A binder for the 2Fe-2S ferredoxin-type domain-containing protein from Pseudomonadota faced a problem of mixed chemistry. The target's strands and loops placed nonpolar side chains, which favor burial, among charged ones, which give up water readily only when offered a polar partner. A 66-residue minibinder had to accommodate both.

Target sequence: MAECPVPVVFSRSAKEARWQPGGGSLLDLAEARGLTPEFSCRGGSCGTCKTRILAGQVSYTSPPAVAMGADEILICCSVPAASADHTVGLVLDL

Starting binder sequence: GPEEIVIRVINVNGITYIIVRIGDRFVIARIDKDYFTIDDDGKEYIYEKGDLKDIIREAIRILLNQ

Co-folded model of the target and the binder:
Amino acid sequence: MAECPVPVVFSRSAKEARWQPGGGSLLDLAEARGLTPEFSCRGGSCGTCKTRILAGQVSYTSPPAVAMGADEILICCSVPAASADHTVGLVLDL
Amino acid sequence: GPEEIVIRVINVNGITYIIVRIGDRFVIARIDKDYFTIDDDGKEYIYEKGDLKDIIREAIRILLNQ
């Protein structure tokens, strides 16, 4: 998990946000920014929060329990990775 | 750590974002057709058109005045 603020761009909605350390999952961030992503659970077991990541890296607060493509993440249980280059940030297809 | 000015340009879905960072603080600029905006921690500034240099200068001004 990143230890400093991370810029996040939601490319489909044309919105941007700031993820803060301790600020919760990327789903929490999207909802705080006014988006309504699909989800059925917040634990990563159902796959309805799958989101394509266009740039950046995440780490998981709960192990994913569903099959995912190479460019897919589960926003309900992920945060920016600790190794993330602070200048890159995240770009999510949301 | 050193207080470097780091600038990243992201082009996605026809929209250009410019992220300007000094240390752990950053602002996110977005270029629209006839204007640009700078978002500073939820406070949005709206400007009439400007080139990339104008946007970066204004972003740096906001960051240094905080």

All structures, and the effect of every change, were inferred by computation rather than measured. Each candidate was made from, and compared with, the best design so far, called the baseline.

## Candidate 1: Val12Ala and Tyr17Trp

Val12Ala altered the binder's first strand and Tyr17Trp its second. The starting design had no reliable placement on the target, so neither old residue had assignable contacts. The pair was expected to strengthen the complex and became the baseline. Trp17 lay against target Val9, Ser11 and Ala14, while Ala12 only grazed Ser11. The broad indole ring plausibly supplied an anchor, although the changes were not tested separately.

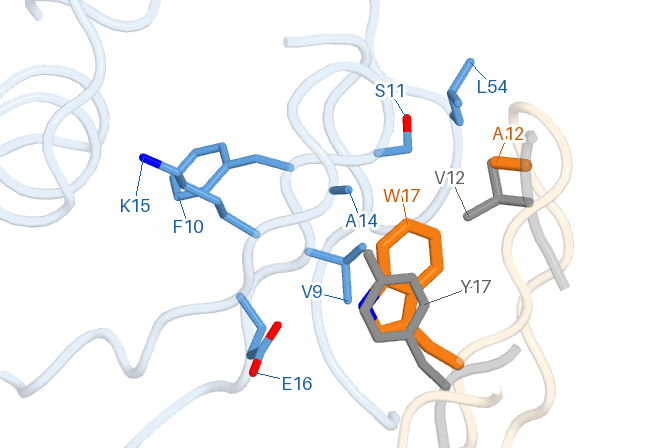
Tyr17Trp and Val12Ala near target Val9, Ser11 and Ala14, with old side chains gray, new ones orange and target residues blue. Throughout, dashed lines are the polar contacts of just the one model drawn; the description keeps to bonds found in a majority of the models.

## Candidate 2: Val27Trp and Asp40Gln

Binder Val27, in the third strand, and Asp40, in the fourth, each brushed target Arg18. Val27Trp with Asp40Gln seemed unfavorable to predicted binding and was discarded. Trp27 made little more contact despite its size, and Gln40 found no lasting partner. Removing a negative charge near Arg18 may have contributed.

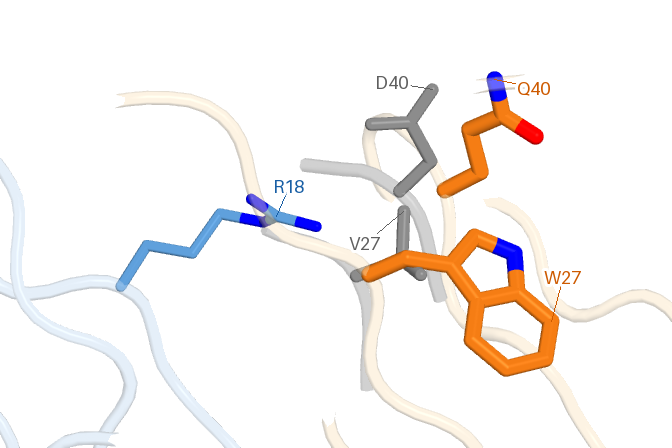
Asp40Gln and Val27Trp near target Arg18, with the old binder superimposed on the new pose.

## Candidate 3: Phe26Tyr

Binder Phe26, in the third strand, rested against target Pro5, Val6, Pro7 and Arg18, and its backbone hydrogen-bonded to Arg18. When Phe26Tyr was introduced, predicted binding weakened greatly, so the baseline stood. The binder could no longer be placed with confidence. Tyrosine adds only a hydroxyl, which suggested that this largely nonpolar patch tolerated the extra polarity or length poorly.

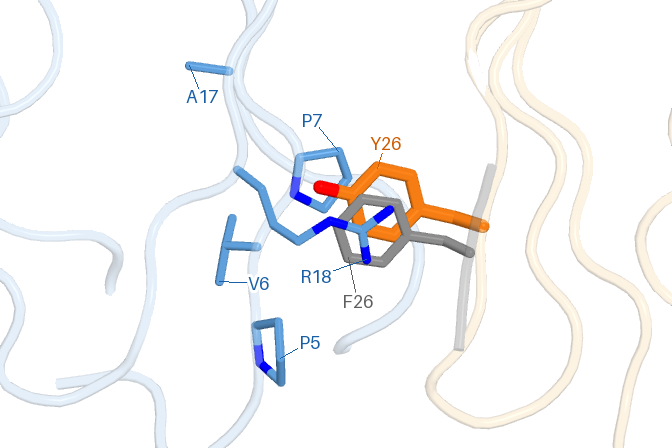
Phe26Tyr beside target Pro5, Val6, Pro7 and Arg18.

## Candidate 4: Phe26Asp and Asp41Met

Phe26Asp replaced the same ring, while Asp41Met replaced a binder loop residue that formed a salt bridge with target Arg18. The pair was expected to weaken the complex and was not kept. No dependable arrangement emerged. Loss of the nonpolar packing, the charge pair or both could have been responsible.

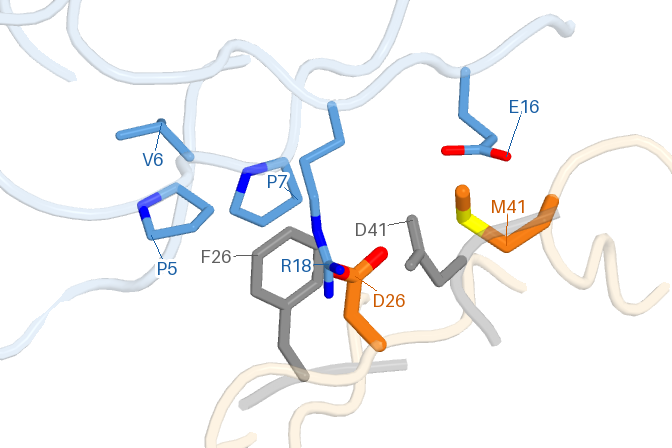
Phe26Asp and Asp41Met near target Pro5, Pro7, Glu16 and Arg18.

## Candidate 5: Ile19Arg and Ile28Phe

Binder Ile19, in the second strand, and Ile28, in the third, both touched target Pro7, and Ile28 also met Glu16. Ile19Arg with Ile28Phe appeared highly unfavorable to modelled binding and was dropped. The binder's position became uncertain. A charge and a bulkier ring may have fitted poorly around the nonpolar proline.

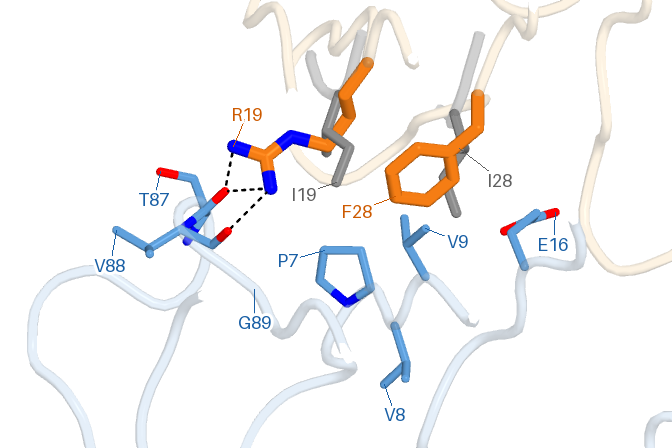
Ile28Phe and Ile19Arg near target Pro7, Val9 and Glu16.

## Candidate 6: Trp17Arg

Binder Trp17 covered target Val9, Ser11 and Ala14. With Trp17Arg in place, predicted binding weakened, and tryptophan was retained. Arg17 formed a salt bridge with target Glu16 and a hydrogen bond to the Ala14 backbone, but left Val9 and Ser11 to other binder residues. Binder Ile10 also lost target Val91, and binder Ile28 lost target Pro7. The new polar contacts apparently could not replace the packing that the indole supported.

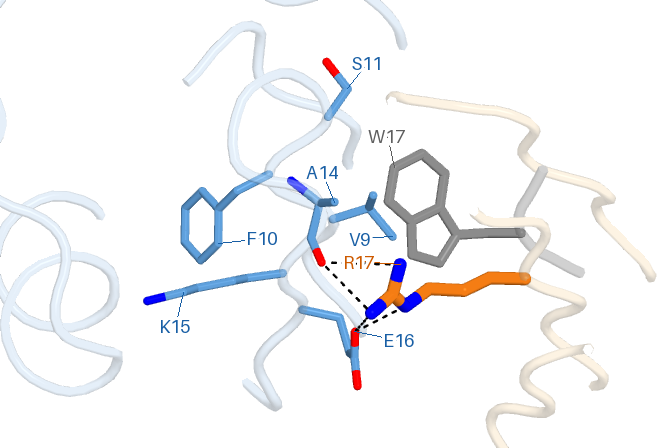
Trp17Arg beside target Val9, Ser11, Ala14 and Glu16.

## Candidate 7: Arg8Phe and Ile15Asp

Binder Arg8, in the first strand, leaned on target Val88, and binder Ile15, in the second, on target Ala14. Arg8Phe with Ile15Asp was expected to leave the complex about as stable, and the baseline stayed. Phe8 preserved the Val88 contact, whereas Asp15 scarcely reached Ala14. Either both positions were tolerant at this stage or opposing effects cancelled.

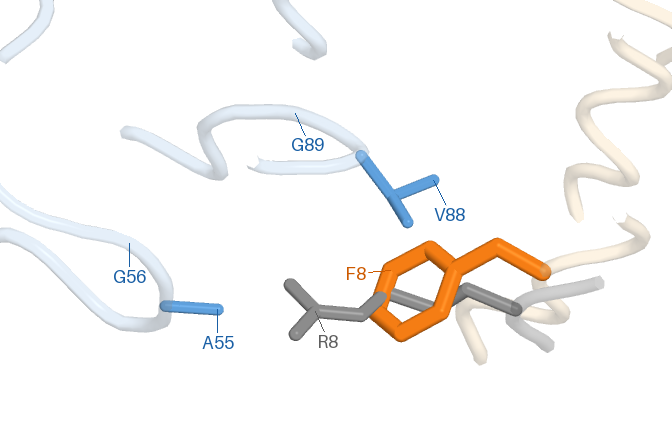
Arg8Phe near target Ala55, Val88 and Gly89.

## Candidate 8: Val27Ala and Gly50Lys

Binder Val27 skimmed target Arg18, while the binder's loop residue Gly50 had no consistent partner. Val27Ala with Gly50Lys seemed detrimental to predicted binding and was set aside. Ala27 still skimmed Arg18, Lys50 remained unengaged, and some packing was gained elsewhere. The contacts did not explain the decline.

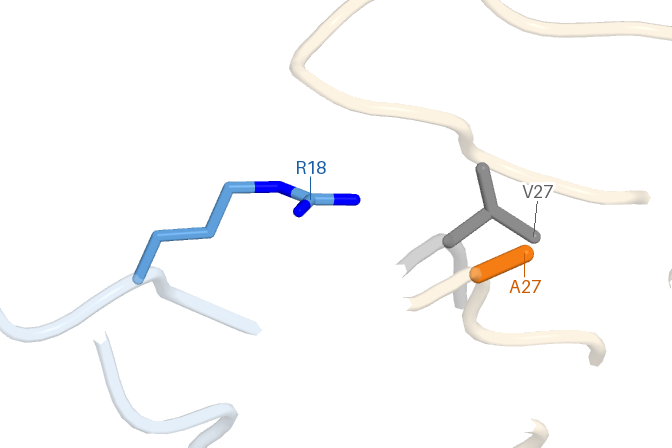
Val27Ala beside target Arg18.

## Candidate 9: Ile15Arg and Tyr35His

Binder Ile15 touched target Ala14, while Tyr35, in the binder's fourth strand, made no sustained contact. When Ile15Arg and Tyr35His were introduced, predicted binding improved, and both were carried forward. Arg15 still touched Ala14, and His35 gained no partner. Binder Val6 and Arg21 now met target Thr87 and His86, respectively, and binder Asn13 shifted its hydrogen bond from the backbone of target Ser11 to its side chain. The benefit may thus have been indirect, and neither change could be credited alone.

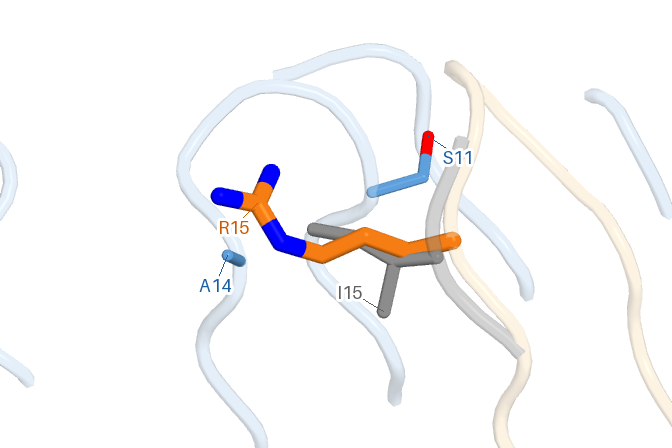
Ile15Arg near target Ser11 and Ala14.

## Candidate 10: Arg21Met

Arg21, in the binder's second strand, lay against the target loop residues His86 and Thr87. Arg21Met was expected to strengthen the complex and entered the baseline. Met21 kept only the Thr87 contact, so added packing did not explain the gain. A neutral side chain may have been less costly to withdraw from water than an arginine with no salt bridge to the target.

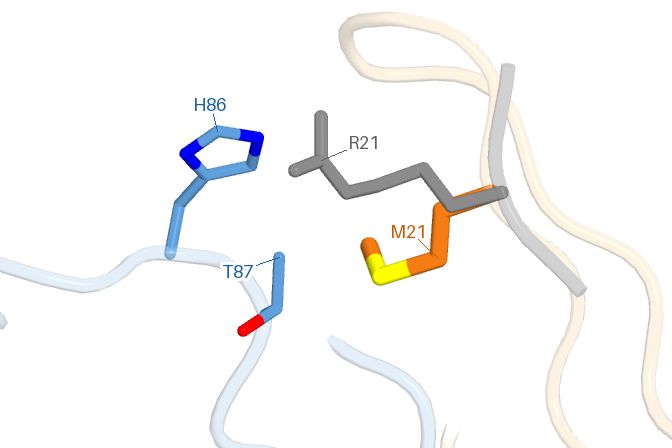
Arg21Met beside target His86 and Thr87.

## Candidate 11: Phe26Met and Arg30Leu

Binder Phe26 occupied the target's proline patch. Further along the same strand, Arg30 formed a salt bridge with target Glu16 and a hydrogen bond to the Ala14 backbone. Phe26Met with Arg30Leu appeared strongly unfavorable to computed binding and was rejected. Met26 reached the same residues as the ring had, but Leu30 retained only packing against Ala14. The lost polar contacts offered one likely cause, and methionine's flexibility another.

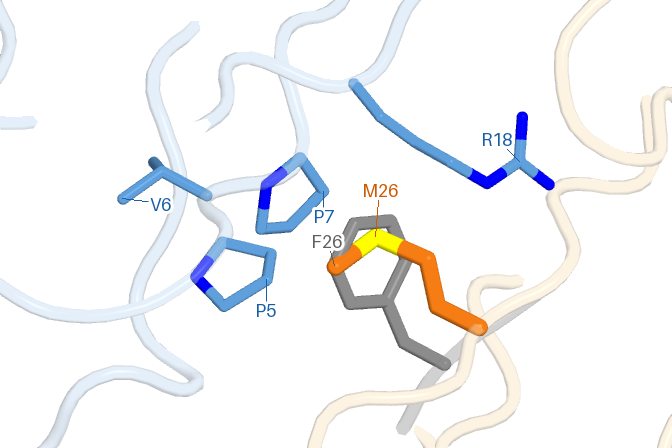
Phe26Met against target Pro5, Val6, Pro7 and Arg18.

## Candidate 12: Arg8Leu and Phe26Tyr

By now binder Arg8 formed a salt bridge with target Asp85 and hydrogen-bonded to Thr87, while binder Phe26 still covered the proline patch. With Arg8Leu and Phe26Tyr introduced, predicted binding fell sharply, and neither was kept. Leu8 had no stable partner. Tyr26 hydrogen-bonded to target Arg18 but lost Val6. Because tyrosine alone had already been damaging, the cost of removing Arg8 remained unclear.

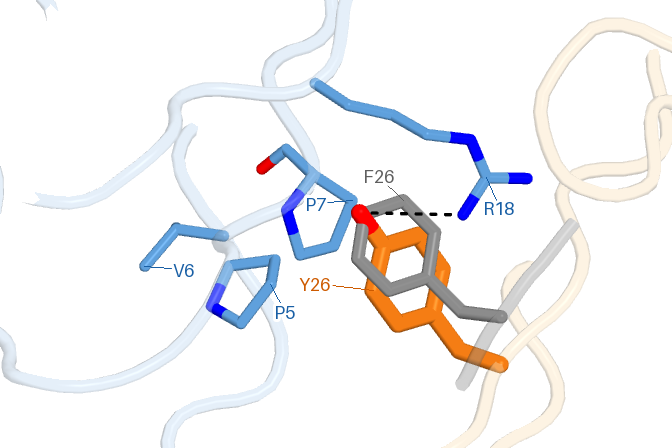
Phe26Tyr against target Pro5, Val6, Pro7 and Arg18.

## Candidate 13: Asn13Glu and Phe26Trp

Asn13Glu replaced the binder loop residue that hydrogen-bonded to target Ser11, and Phe26Trp enlarged the ring on the proline patch. The pair was expected to weaken the complex greatly and was discarded. Trp26 maintained the ring's contacts, whereas Glu13 lost the hydrogen bond and sat near target Asp93. Charge repulsion was a plausible cause, though a poorer fit of the larger ring could not be excluded.

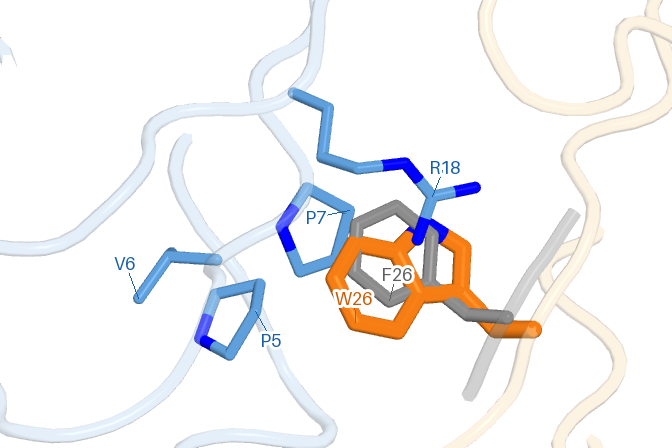
Phe26Trp beside target Pro5, Val6, Pro7 and Arg18.

## Candidate 14: Phe26Leu and Asp41Leu

Binder Phe26 and Asp41 both engaged target Arg18, the latter through a salt bridge. Phe26Leu with Asp41Leu seemed very unfavorable to predicted binding, leaving the baseline in place. No trustworthy binding geometry remained. Leucine preserved nonpolar character at position 26, but the pair gave up both a flat ring and a complementary charge, probably loosening the hold around Arg18.

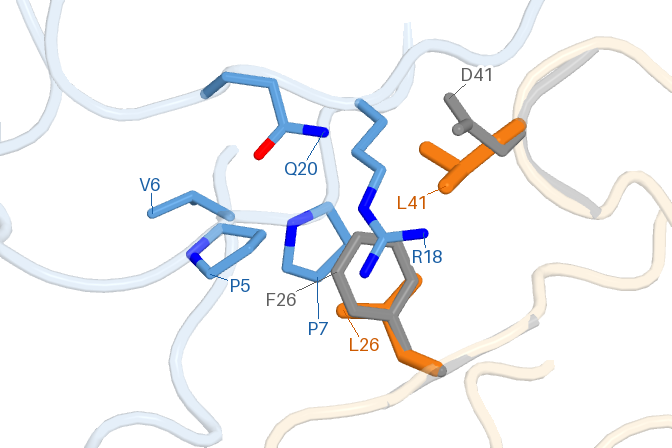
Phe26Leu and Asp41Leu near target Pro5, Pro7 and Arg18, with the variant superimposed on the earlier pose.

## Candidate 15: Ile10Lys and Glu44Gln

Binder Ile10, in the first strand, touched target Val91, while binder Glu44, in the fifth, lay near the similarly charged target Glu16. When Ile10Lys and Glu44Gln were introduced, modelled binding improved, and both joined the baseline. Lys10 still met Val91, presumably through its hydrocarbon stem, and Gln44 lightly touched Glu16. Binder Asp24 gained a hydrogen bond to target His86. Relief of repulsion may have helped, but it was not isolated.

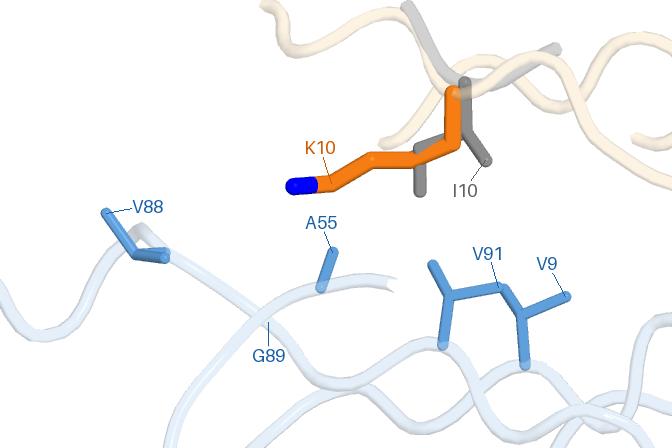
Ile10Lys near target Val9, Val88 and Val91.

## Candidate 16: Trp17Met

Binder Trp17 now spanned target Val9, Ser11, Ala14 and Glu16, and hydrogen-bonded to Glu16. Trp17Met was expected to weaken the complex severely and was not adopted. The binder lost any well-defined placement. Since arginine had also fallen short, the site appeared to favor a broad, rigid ring over a flexible chain, whether charged or nonpolar.

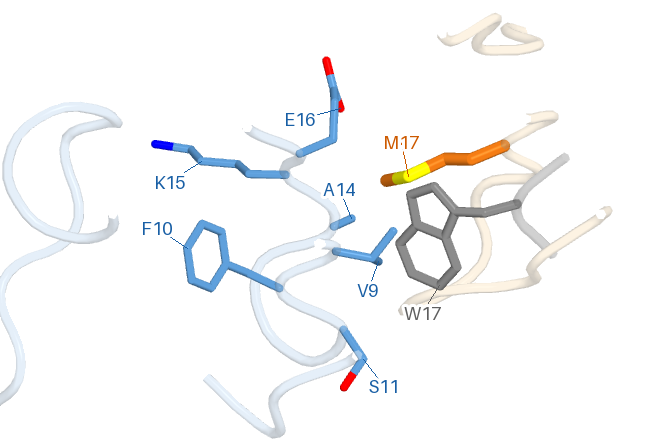
Trp17Met beside target Val9, Ser11, Ala14 and Glu16.

## Candidate 17: Met21Leu and Phe26Arg

Binder Met21 rested on target Thr87, and binder Phe26 on the proline patch. Met21Leu with Phe26Arg appeared highly unfavorable to predicted binding and was rejected. The modelled complex was too uncertain to assign contacts. Arginine would have brought positive charge onto a nonpolar surface beside target Arg18, a likely penalty, although Leu21 may have contributed.

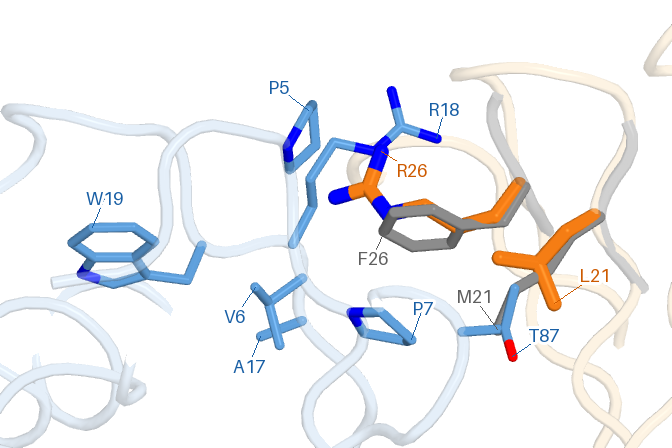
Phe26Arg and Met21Leu near target Pro5, Pro7, Arg18 and Thr87, with the variant superimposed on the earlier pose.

## What the predictions favored

The best design overall was candidate 15, which was predicted to bind far better than the start and had a confidently modelled interface. It carried Ile10Lys, Val12Ala, Ile15Arg, Tyr17Trp, Arg21Met, Tyr35His and Glu44Gln.

Final binder sequence: GPEEIVIRVKNANGRTWIIVMIGDRFVIARIDKDHFTIDDDGKQYIYEKGDLKDIIREAIRILLNQ

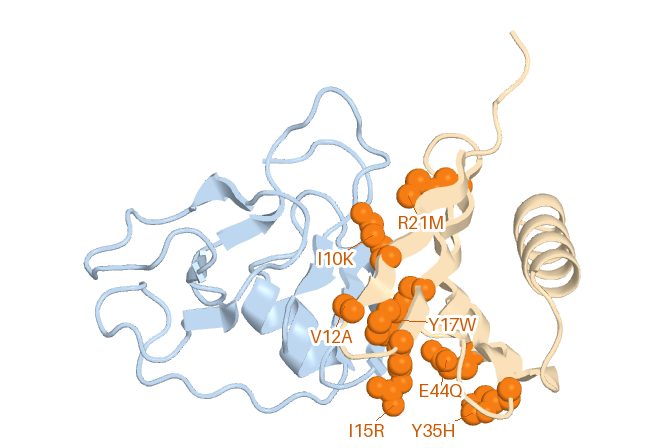
The whole final complex, with the target pale blue, the binder pale orange and side chains that differ from the start shown as orange spheres.

The predictions favored aromatic anchors at binder positions 17 and 26: tryptophan across target Val9, Ser11, Ala14 and Glu16, and phenylalanine against target Pro5, Val6, Pro7 and Arg18. Every candidate that replaced Phe26 fared worse, although only tyrosine was tested alone. Binder Ile19 and Ile28 completed the nonpolar cover of target Pro7, and methionine was preferred to arginine at binder position 21, beside target Thr87.

Around this core, the favored design matched polar groups. Binder Arg30 paired with target Glu16, binder Asp40 and Asp41 with target Arg18, binder Arg8 with target Asp85, and binder Asn13 with target Ser11. Evidence for these came from paired changes and was less certain, particularly for Arg8, which had once been replaced without net cost.

On the whole, the predictions argued against flexible or more polar replacements for the anchors, charge or added bulk around target Pro7, removal of the acids facing target Arg18, and additional acids near target Glu16 or Asp93. They favored preserving the nonpolar packing first and arranging complementary charges around it.